User: The target is a bacterial DUF493 domain-containing protein: MEGRETLIDFPCTYPLKVVGKNTEEFQTEVRSIMAKHVPEPAEVRYSSRTSSGDKYLSLTATFVAQNQEQLTAIYADLAGNKLVLVAL

The starting minibinder is: QSLMSAKYLREEKGMSNMEIHQFYLSIIEFRKYSKKRKKEFIKVFVEFFPEPANKAFKKYLEAEKKAQ

Predicted structure:
């Protein structure tokens, strides 16, 4: 199974960008998902940017990713959340 | 359906390994969405994500469309 190309090495600093409507609920949901999967939630660094007359918010959660399974789980939770429009 | 290799994305689209990894994780979830949800994703993705991910995604969409 290790025959597939390894793109990144763990642990690594991972800049996860999440976009949704510019609401408090969106930010709360993203922070909740991160806290579920990151051992030290206080270590997650957040920055944000708005667009299109403040309709959308891009929230970047920068954290130390420990392994592929952690990332896969975070992306699945984000994709299943109705307030999350894009995670990249 | 056309697969976009890491070599192609790196060499032809100038993506870093981190950017390629993020792209793959994002596309895996995108493929599961309903038609309505995909349209919303596309609009937001193009607006918020800089090159080279934007170019790679547009190419992916072209390839997916032709496979239909």
């Amino acid at each position: 199974m290790e025959g597939r190309e390894t793109l990144i090495d763990f642990p690594c600093t991972y800049p996860l960008k999440v976009v949704g409507k510019n609401t408090e609920e969106f930010q709360t949901e993203v922070r909740s998902i991160m806290a579920k999967h990151v051992p030290e939630p206080a270590e997650v660094r957040y920055s944000s940017r708005t667009s299109s007359g403040d309709k959308y918010l891009s929230l970047t959660a920068t954290f130390v990713a420990q392994n592929q399974e952690q990332l896969t789980a975070i992306y699945a939770d984000l994709a299943g959340n109705k307030l999350v429009l894009v995670a990249l | 359906q056309s697969l976009m290799s890491a070599k192609y994305l790196r060499e032809e689209k100038g993506m870093s390994n981190m950017e390629i990894h993020q792209f793959y994780l994002s596309i895996i979830e995108f493929r599961k969405y309903s038609k309505k949800r995909k349209k919303e994703f596309i609009k937001v993705f193009v607006e918020f994500f800089p090159e080279p991910a934007n170019k790679a995604f547009k190419k992916y969409l072209e390839a997916e469309k032709k496979a239909q």

How does it sit?

Model: Binder helix 2 runs from the target's Leu7 and Ile8 past Tyr14 to Leu71, Tyr75 and Ala79. Helix 3 covers target strand residues, including Val19, Tyr56, Leu85 and Val86. Both helices reach the target's last residue, Leu88. All structures and binding effects here are computed, not measured.

User: The first round is Ala53Leu, in helix 4, where alanine only grazes the target's Leu88. What happens?

Model: The predicted effect is positive, and this becomes the template, the design that later replacements build on. Leucine rests against Leu88, probably filling space that alanine leaves empty.

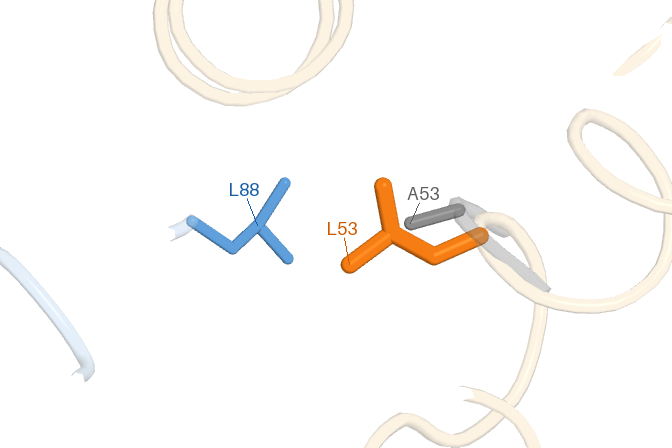
Ala53Leu beside target Leu88, with the old side chain gray, the new one orange and target residues blue. These views use one predicted model apiece and draw its polar contacts as dashes; the description keeps to bonds found in a majority of the models.

User: What about Leu25Phe? This helix 2 leucine lies against the target's Leu71 and Tyr75.

Model: It has a negative predicted effect. The ring additionally reaches target Gln68 and Thr72, but binder Ser26 and Val44 each give up a contact. The extra bulk may disturb the neighboring fit.

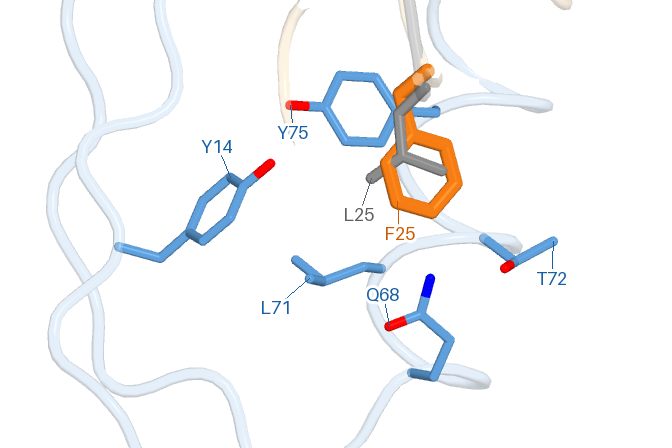
Leu25Phe with target Gln68, Leu71, Thr72 and Tyr75.

User: And Ile20Gln/Ser26Asp? In helix 2, Ile20 touches target Leu7, while Ser26 meets Leu88 and hydrogen-bonds to the Ala87 backbone.

Model: The prediction is negative. The binder shifts, Gln20 finds no lasting partner, and Asp26 lacks serine's bond. Lost nonpolar contact or an acid near the target's terminal carboxylate could be responsible.

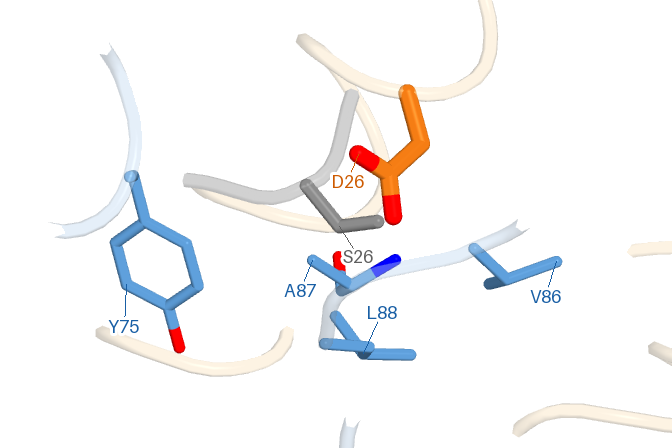
Ser26Asp near target Val86, Ala87 and Leu88.

User: How does Phe23Thr fare? This helix 2 ring just brushes target Leu88.

Model: Its predicted effect is negative. Threonine also brushes Leu88, but binder Leu53 loses its contact there. Phe23 may support the binder's own packing around that spot.

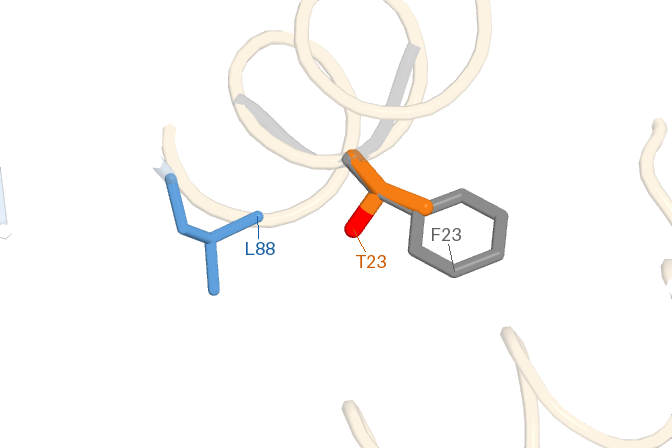
Phe23Thr beside target Leu88.

User: Next is Met18Phe/Tyr33Phe/Glu40Tyr. Met18 covers the target's Ile8, Tyr14 and Pro15, loop residue Tyr33 touches Ala79, and Glu40 in helix 3 meets Leu85.

Model: Together they have a strongly negative predicted effect. Phe18 keeps Tyr14 and Pro15 but misses Ile8, and neither Phe33 nor Tyr40 holds a contact. Flexible methionine may fit better than a ring, though the cost cannot be assigned to one replacement.

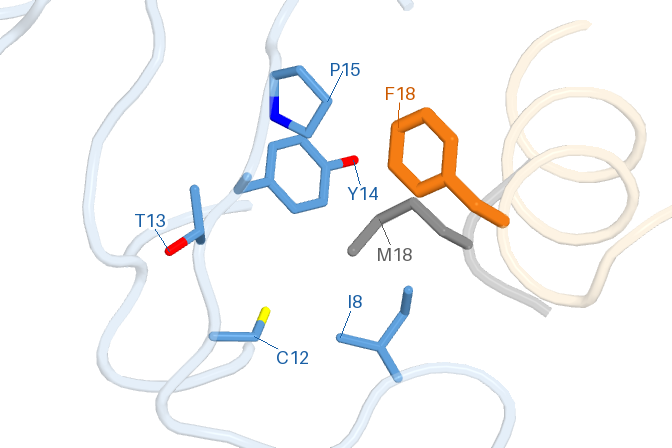
Met18Phe with target Ile8, Tyr14 and Pro15.

User: What does Gln22Phe do? From helix 2, glutamine touches target Tyr14 and Leu88 and hydrogen-bonds to the Pro15 backbone.

Model: The effect is predicted to be negative. Phenylalanine touches the same residues but cannot make the hydrogen bond, which suggests this position needs a polar group as well as reach.

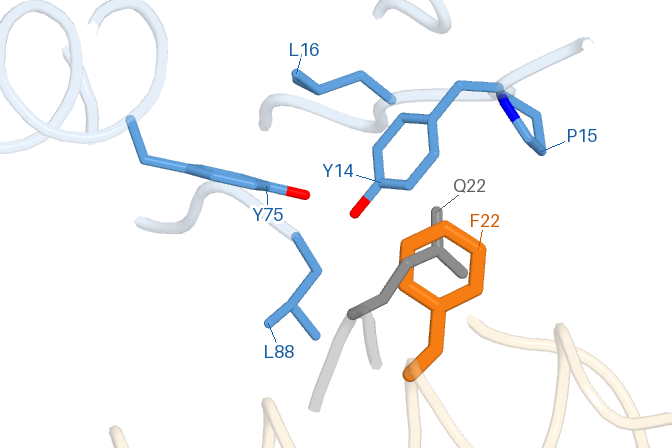
Gln22Phe among target Tyr14, Pro15 and Leu88.

User: And Tyr33His/Phe45Gly/Leu53Ile? Tyr33 meets target Ala79, Phe45 in helix 3 covers Val86 and Leu88, and Leu53 also touches Leu88.

Model: This comes out negative in the prediction. His33 only skims target Leu85, while Gly45 and Ile53 lose their hold. Uncovering the nonpolar patch is a plausible cause, and glycine can also weaken a helix.

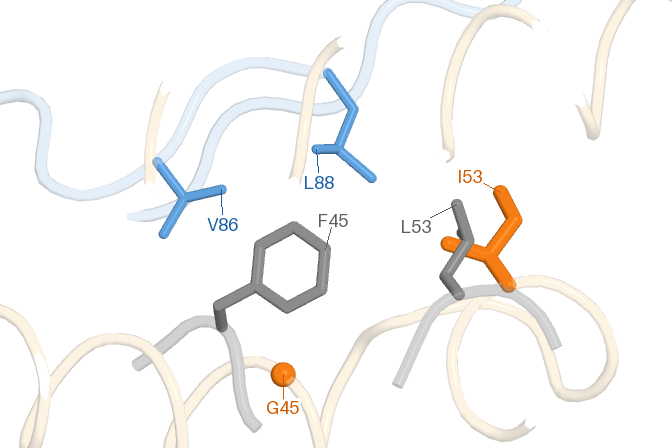
Phe45Gly and Leu53Ile near target Val86 and Leu88.

User: What about Phe41Leu/Phe48Tyr in helix 3? Phe41 touches target Val86, and Phe48 lies across Val19, Arg49 to Ser51, and Tyr56 to Ser58.

Model: The predicted effect is strongly negative. Leu41 touches target Leu85 and Val86. Tyr48 hydrogen-bonds to Ser51 and the Tyr56 backbone but covers less of the sheet. Its hydroxyl may displace the ring, although Leu41 could contribute too.

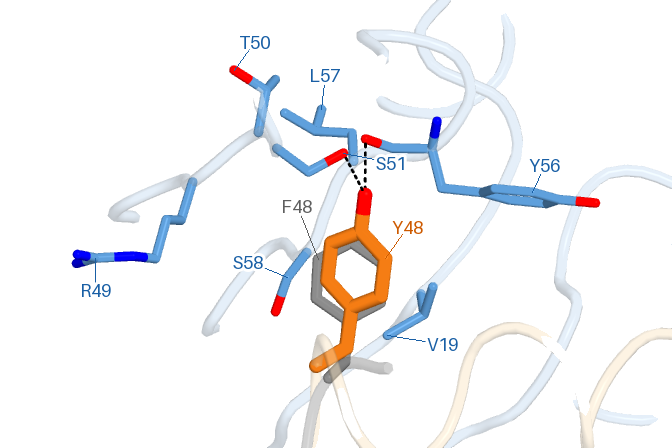
Phe48Tyr against target Val19, Ser51, Tyr56 and Ser58.

User: Now Gln22Ser/Leu25Phe/Phe41Arg. Gln22 bonds to the target's Pro15 backbone, Leu25 meets Leu71 and Tyr75, and Phe41 meets Val86.

Model: A large negative effect is predicted. Ser22 bonds to target Tyr14 and Tyr75 instead, Phe25 leaves Leu71, and Arg41 bonds to the Leu85 backbone. Binder Ser26 loses its bond to Ala87. The new polar links apparently do not make up for the disturbed fit.

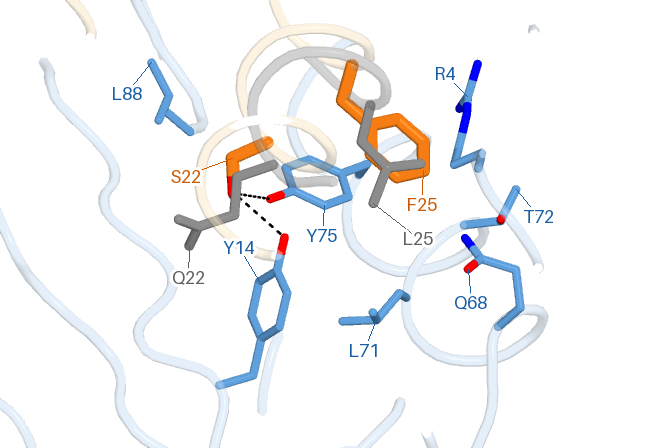
Gln22Ser and Leu25Phe with target Tyr14, Leu71, Thr72 and Tyr75.

User: What of Tyr24Arg/Phe41Tyr/Phe49Pro? Tyr24 in helix 2 touches target Leu7, Phe41 touches Val86, and loop residue Phe49 spans Lys17, Val19, Val86 and Leu88.

Model: The set's predicted effect is negative. Tyr41 keeps Val86, but Arg24 hardly reaches Leu7, and Pro49 has only a backbone bond to target Arg49. Reduced nonpolar coverage at 24 and 49 may explain it.

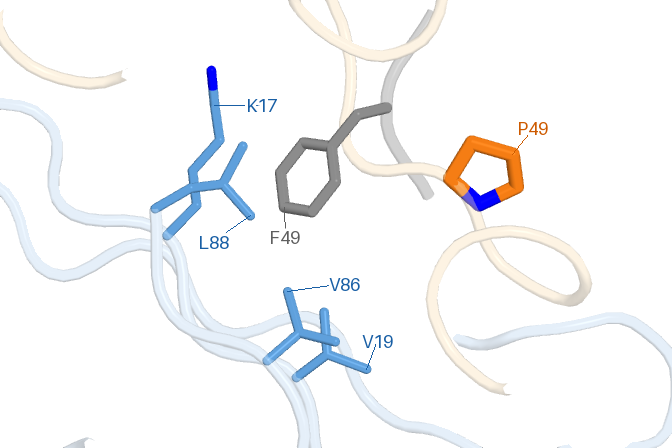
Phe49Pro near target Lys17, Val19, Val86 and Leu88.

User: And His21Trp? This helix 2 histidine touches target Leu7 and Ile8 and hydrogen-bonds to Gln68.

Model: Here the predicted effect is strongly negative. Tryptophan extends to target Phe10, Tyr14 and Leu71, yet loses the Gln68 bond. It may be too bulky for the space, however much it touches.

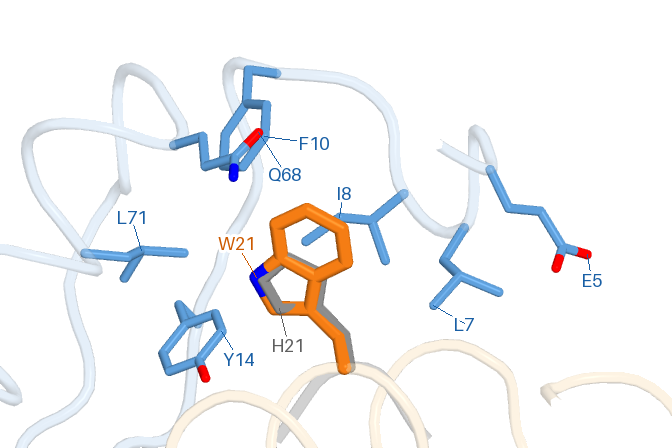
His21Trp among target Leu7, Ile8, Phe10, Tyr14, Gln68 and Leu71.

User: How about His21Leu/Glu40Lys/Phe49Met? His21 has those same partners, Glu40 touches target Leu85, and Phe49 spans Lys17, Val19, Val86 and Leu88.

Model: The predicted effect is positive, making this the template. Leu21 nestles against target Leu7, Ile8 and Tyr14, Lys40 keeps Leu85, and Met49 keeps Leu88. Binder Arg37 trades its Leu85 backbone bond for bonds to Ala79 and Asn81. Compact leucine may suit its nonpolar surroundings, and the Gln68 bond seems dispensable, but the three replacements share the credit.

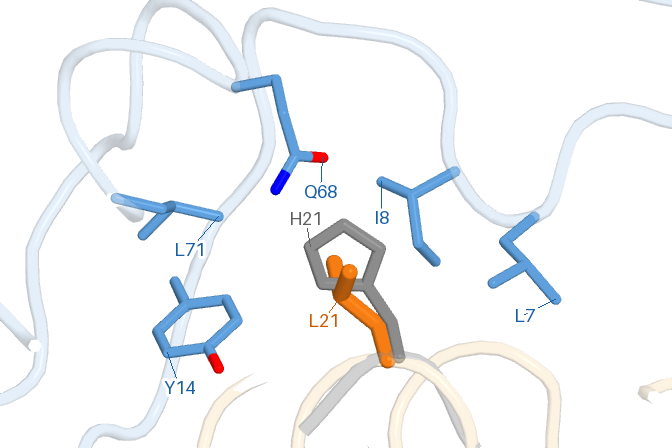
His21Leu with target Leu7, Ile8, Tyr14 and Gln68.

User: What happens with Arg37Val? From helix 3, arginine hydrogen-bonds to the target backbone at Ala79, Asn81 and Val84.

Model: The prediction is strongly negative, and the binder can no longer be placed reliably. Valine has neither the reach nor the hydrogen-bond donors, so arginine probably serves as an anchor.

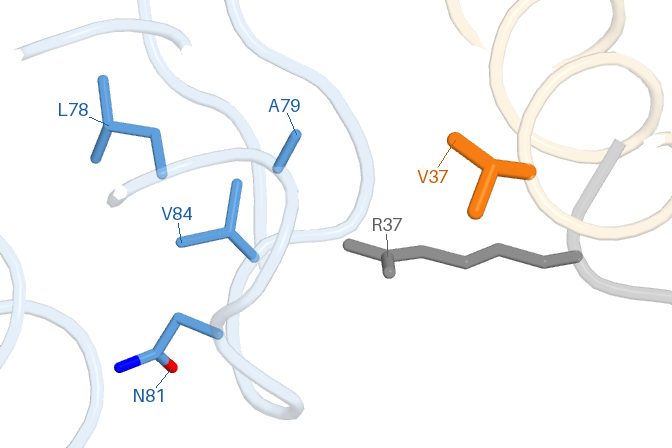
Arg37Val near target Ala79, Asn81 and Val84.

User: And Arg10Ala/Asn17Ala? Arg10 in helix 1 forms a salt bridge with target Glu5, and Asn17 in helix 2 touches Leu7 and bonds to its backbone.

Model: Their predicted effect is negative. Both polar links vanish, and binder Tyr24 loses Leu7. Either link may help secure the target's N-terminal stretch.

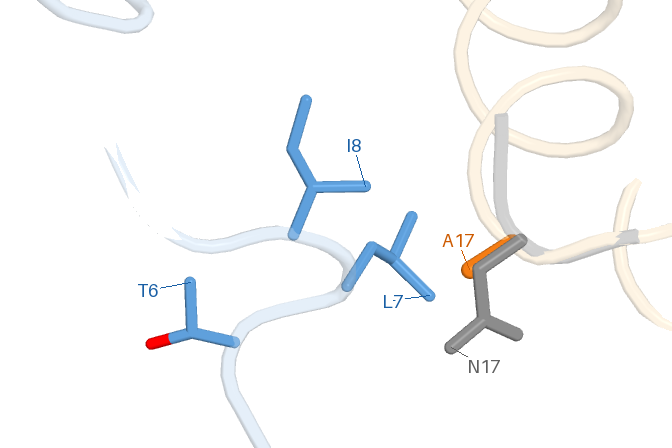
Asn17Ala beside target Thr6, Leu7 and Ile8.

User: Next is Asn17His/Gln22Leu/Glu29Asp, all in helix 2. Asn17 bonds to the target backbone at Leu7, Gln22 does so at Pro15 and Leu88, and Glu29 lies against Tyr75 and Ala79.

Model: The predicted effect is strongly negative. The binder's placement is too uncertain to read contacts from. Leucine cannot make glutamine's bonds and aspartate is shorter than glutamate, but the cause remains unresolved.

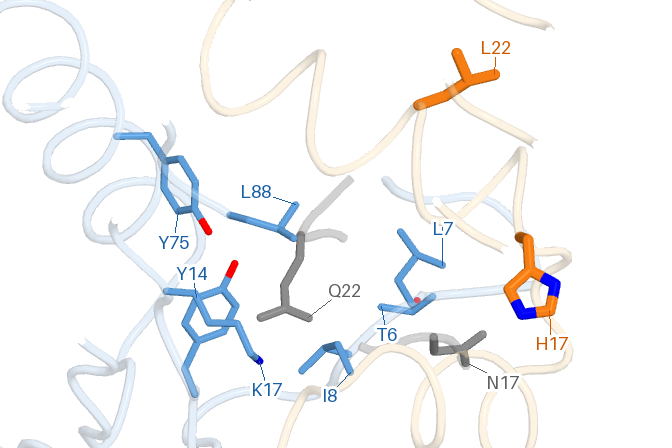
Gln22Leu and Asn17His, overlaid on the earlier design's pose, with target Leu7, Tyr14 and Leu88.

User: What about Arg10Lys/Ser26Arg/Glu29Arg? Arg10 pairs with target Glu5, Ser26 bonds to the Ala87 backbone, and Glu29 meets Tyr75 and Ala79.

Model: A strongly negative effect is predicted, again without a trustworthy binding position. Arginine may not fit where small serine sits, though the charge reversal at 29 or the lysine could also matter.

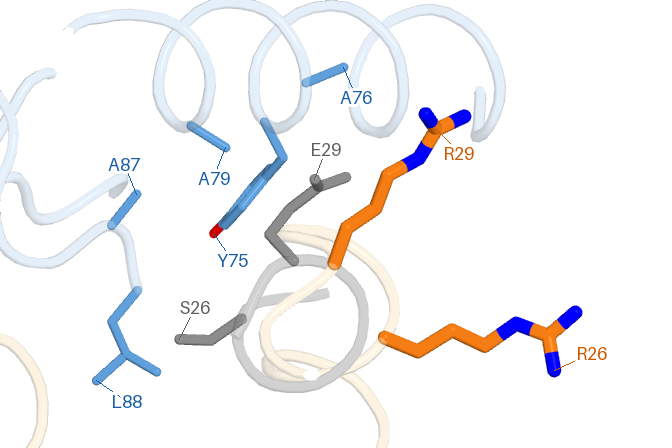
Ser26Arg and Glu29Arg, overlaid on the earlier design's pose, with target Tyr75, Ala79, Ala87 and Leu88.

User: And Phe41Tyr/Phe57Leu? Phe41 touches target Val86, while Phe57 in helix 4 has no regular partner on the target.

Model: The pair has a positive predicted effect and is carried forward. Tyr41 keeps Val86, Leu57 stays off the interface, and binder Glu47 gains hydrogen bonds to target Ser51 and Ser52. The replaced residues' contacts do not explain the gain. Tyr41 also appears in an unfavorable earlier set, so its own contribution is unclear.

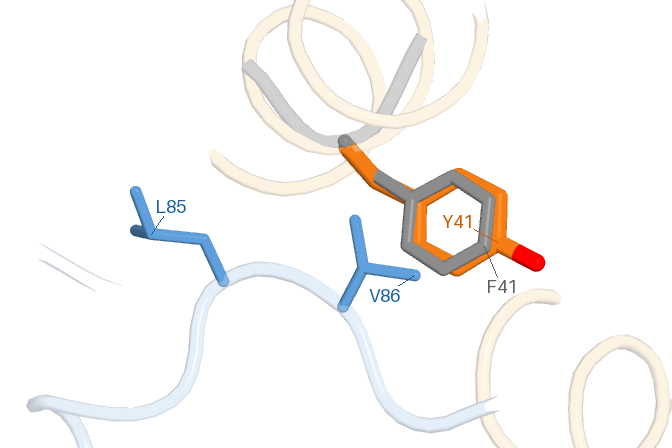
Phe41Tyr beside target Leu85 and Val86.

User: Which design is best overall?

Model: This latest template, carrying His21Leu/Glu40Lys/Phe41Tyr/Phe49Met/Ala53Leu/Phe57Leu. Its interface is modelled with confidence, and its predicted binding is far better than the starting design's.

Its sequence is: QSLMSAKYLREEKGMSNMEILQFYLSIIEFRKYSKKRKKKYIKVFVEFMPEPLNKALKKYLEAEKKAQ

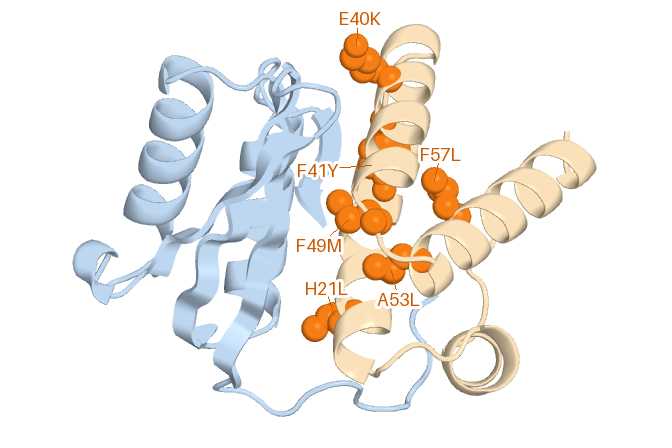
The whole final complex, with the target pale blue, the binder pale orange and side chains that differ from the start as orange spheres.

User: What does this target want from a binder?

Model: The predictions favor well-fitted nonpolar side chains combined with hydrogen bonds to the target's backbone. In binder helix 2, that means Met18 and Leu21 against target Ile8 and Tyr14, Ile20 and Tyr24 against Leu7, and Leu25 against Leu71 and Tyr75. Across the target's strands, it means a ring at binder position 41, Val44, Phe45 and Phe48, with Met49 and Leu53 covering target Leu88.

Among the binder's polar residues, single replacements most clearly support Arg37 and Gln22. Asn17, a small Ser26 and Arg10 also look worth keeping, though they change only in combinations.

The predictions disfavor tryptophan at binder position 21, phenylalanine at 22 or 25, and threonine at 23. Less certainly, they also argue against charge at 26, glycine at 45, tyrosine at 48 and proline at 49. Reaching more of this target does not by itself improve predicted binding, and the favored designs keep their backbone anchors.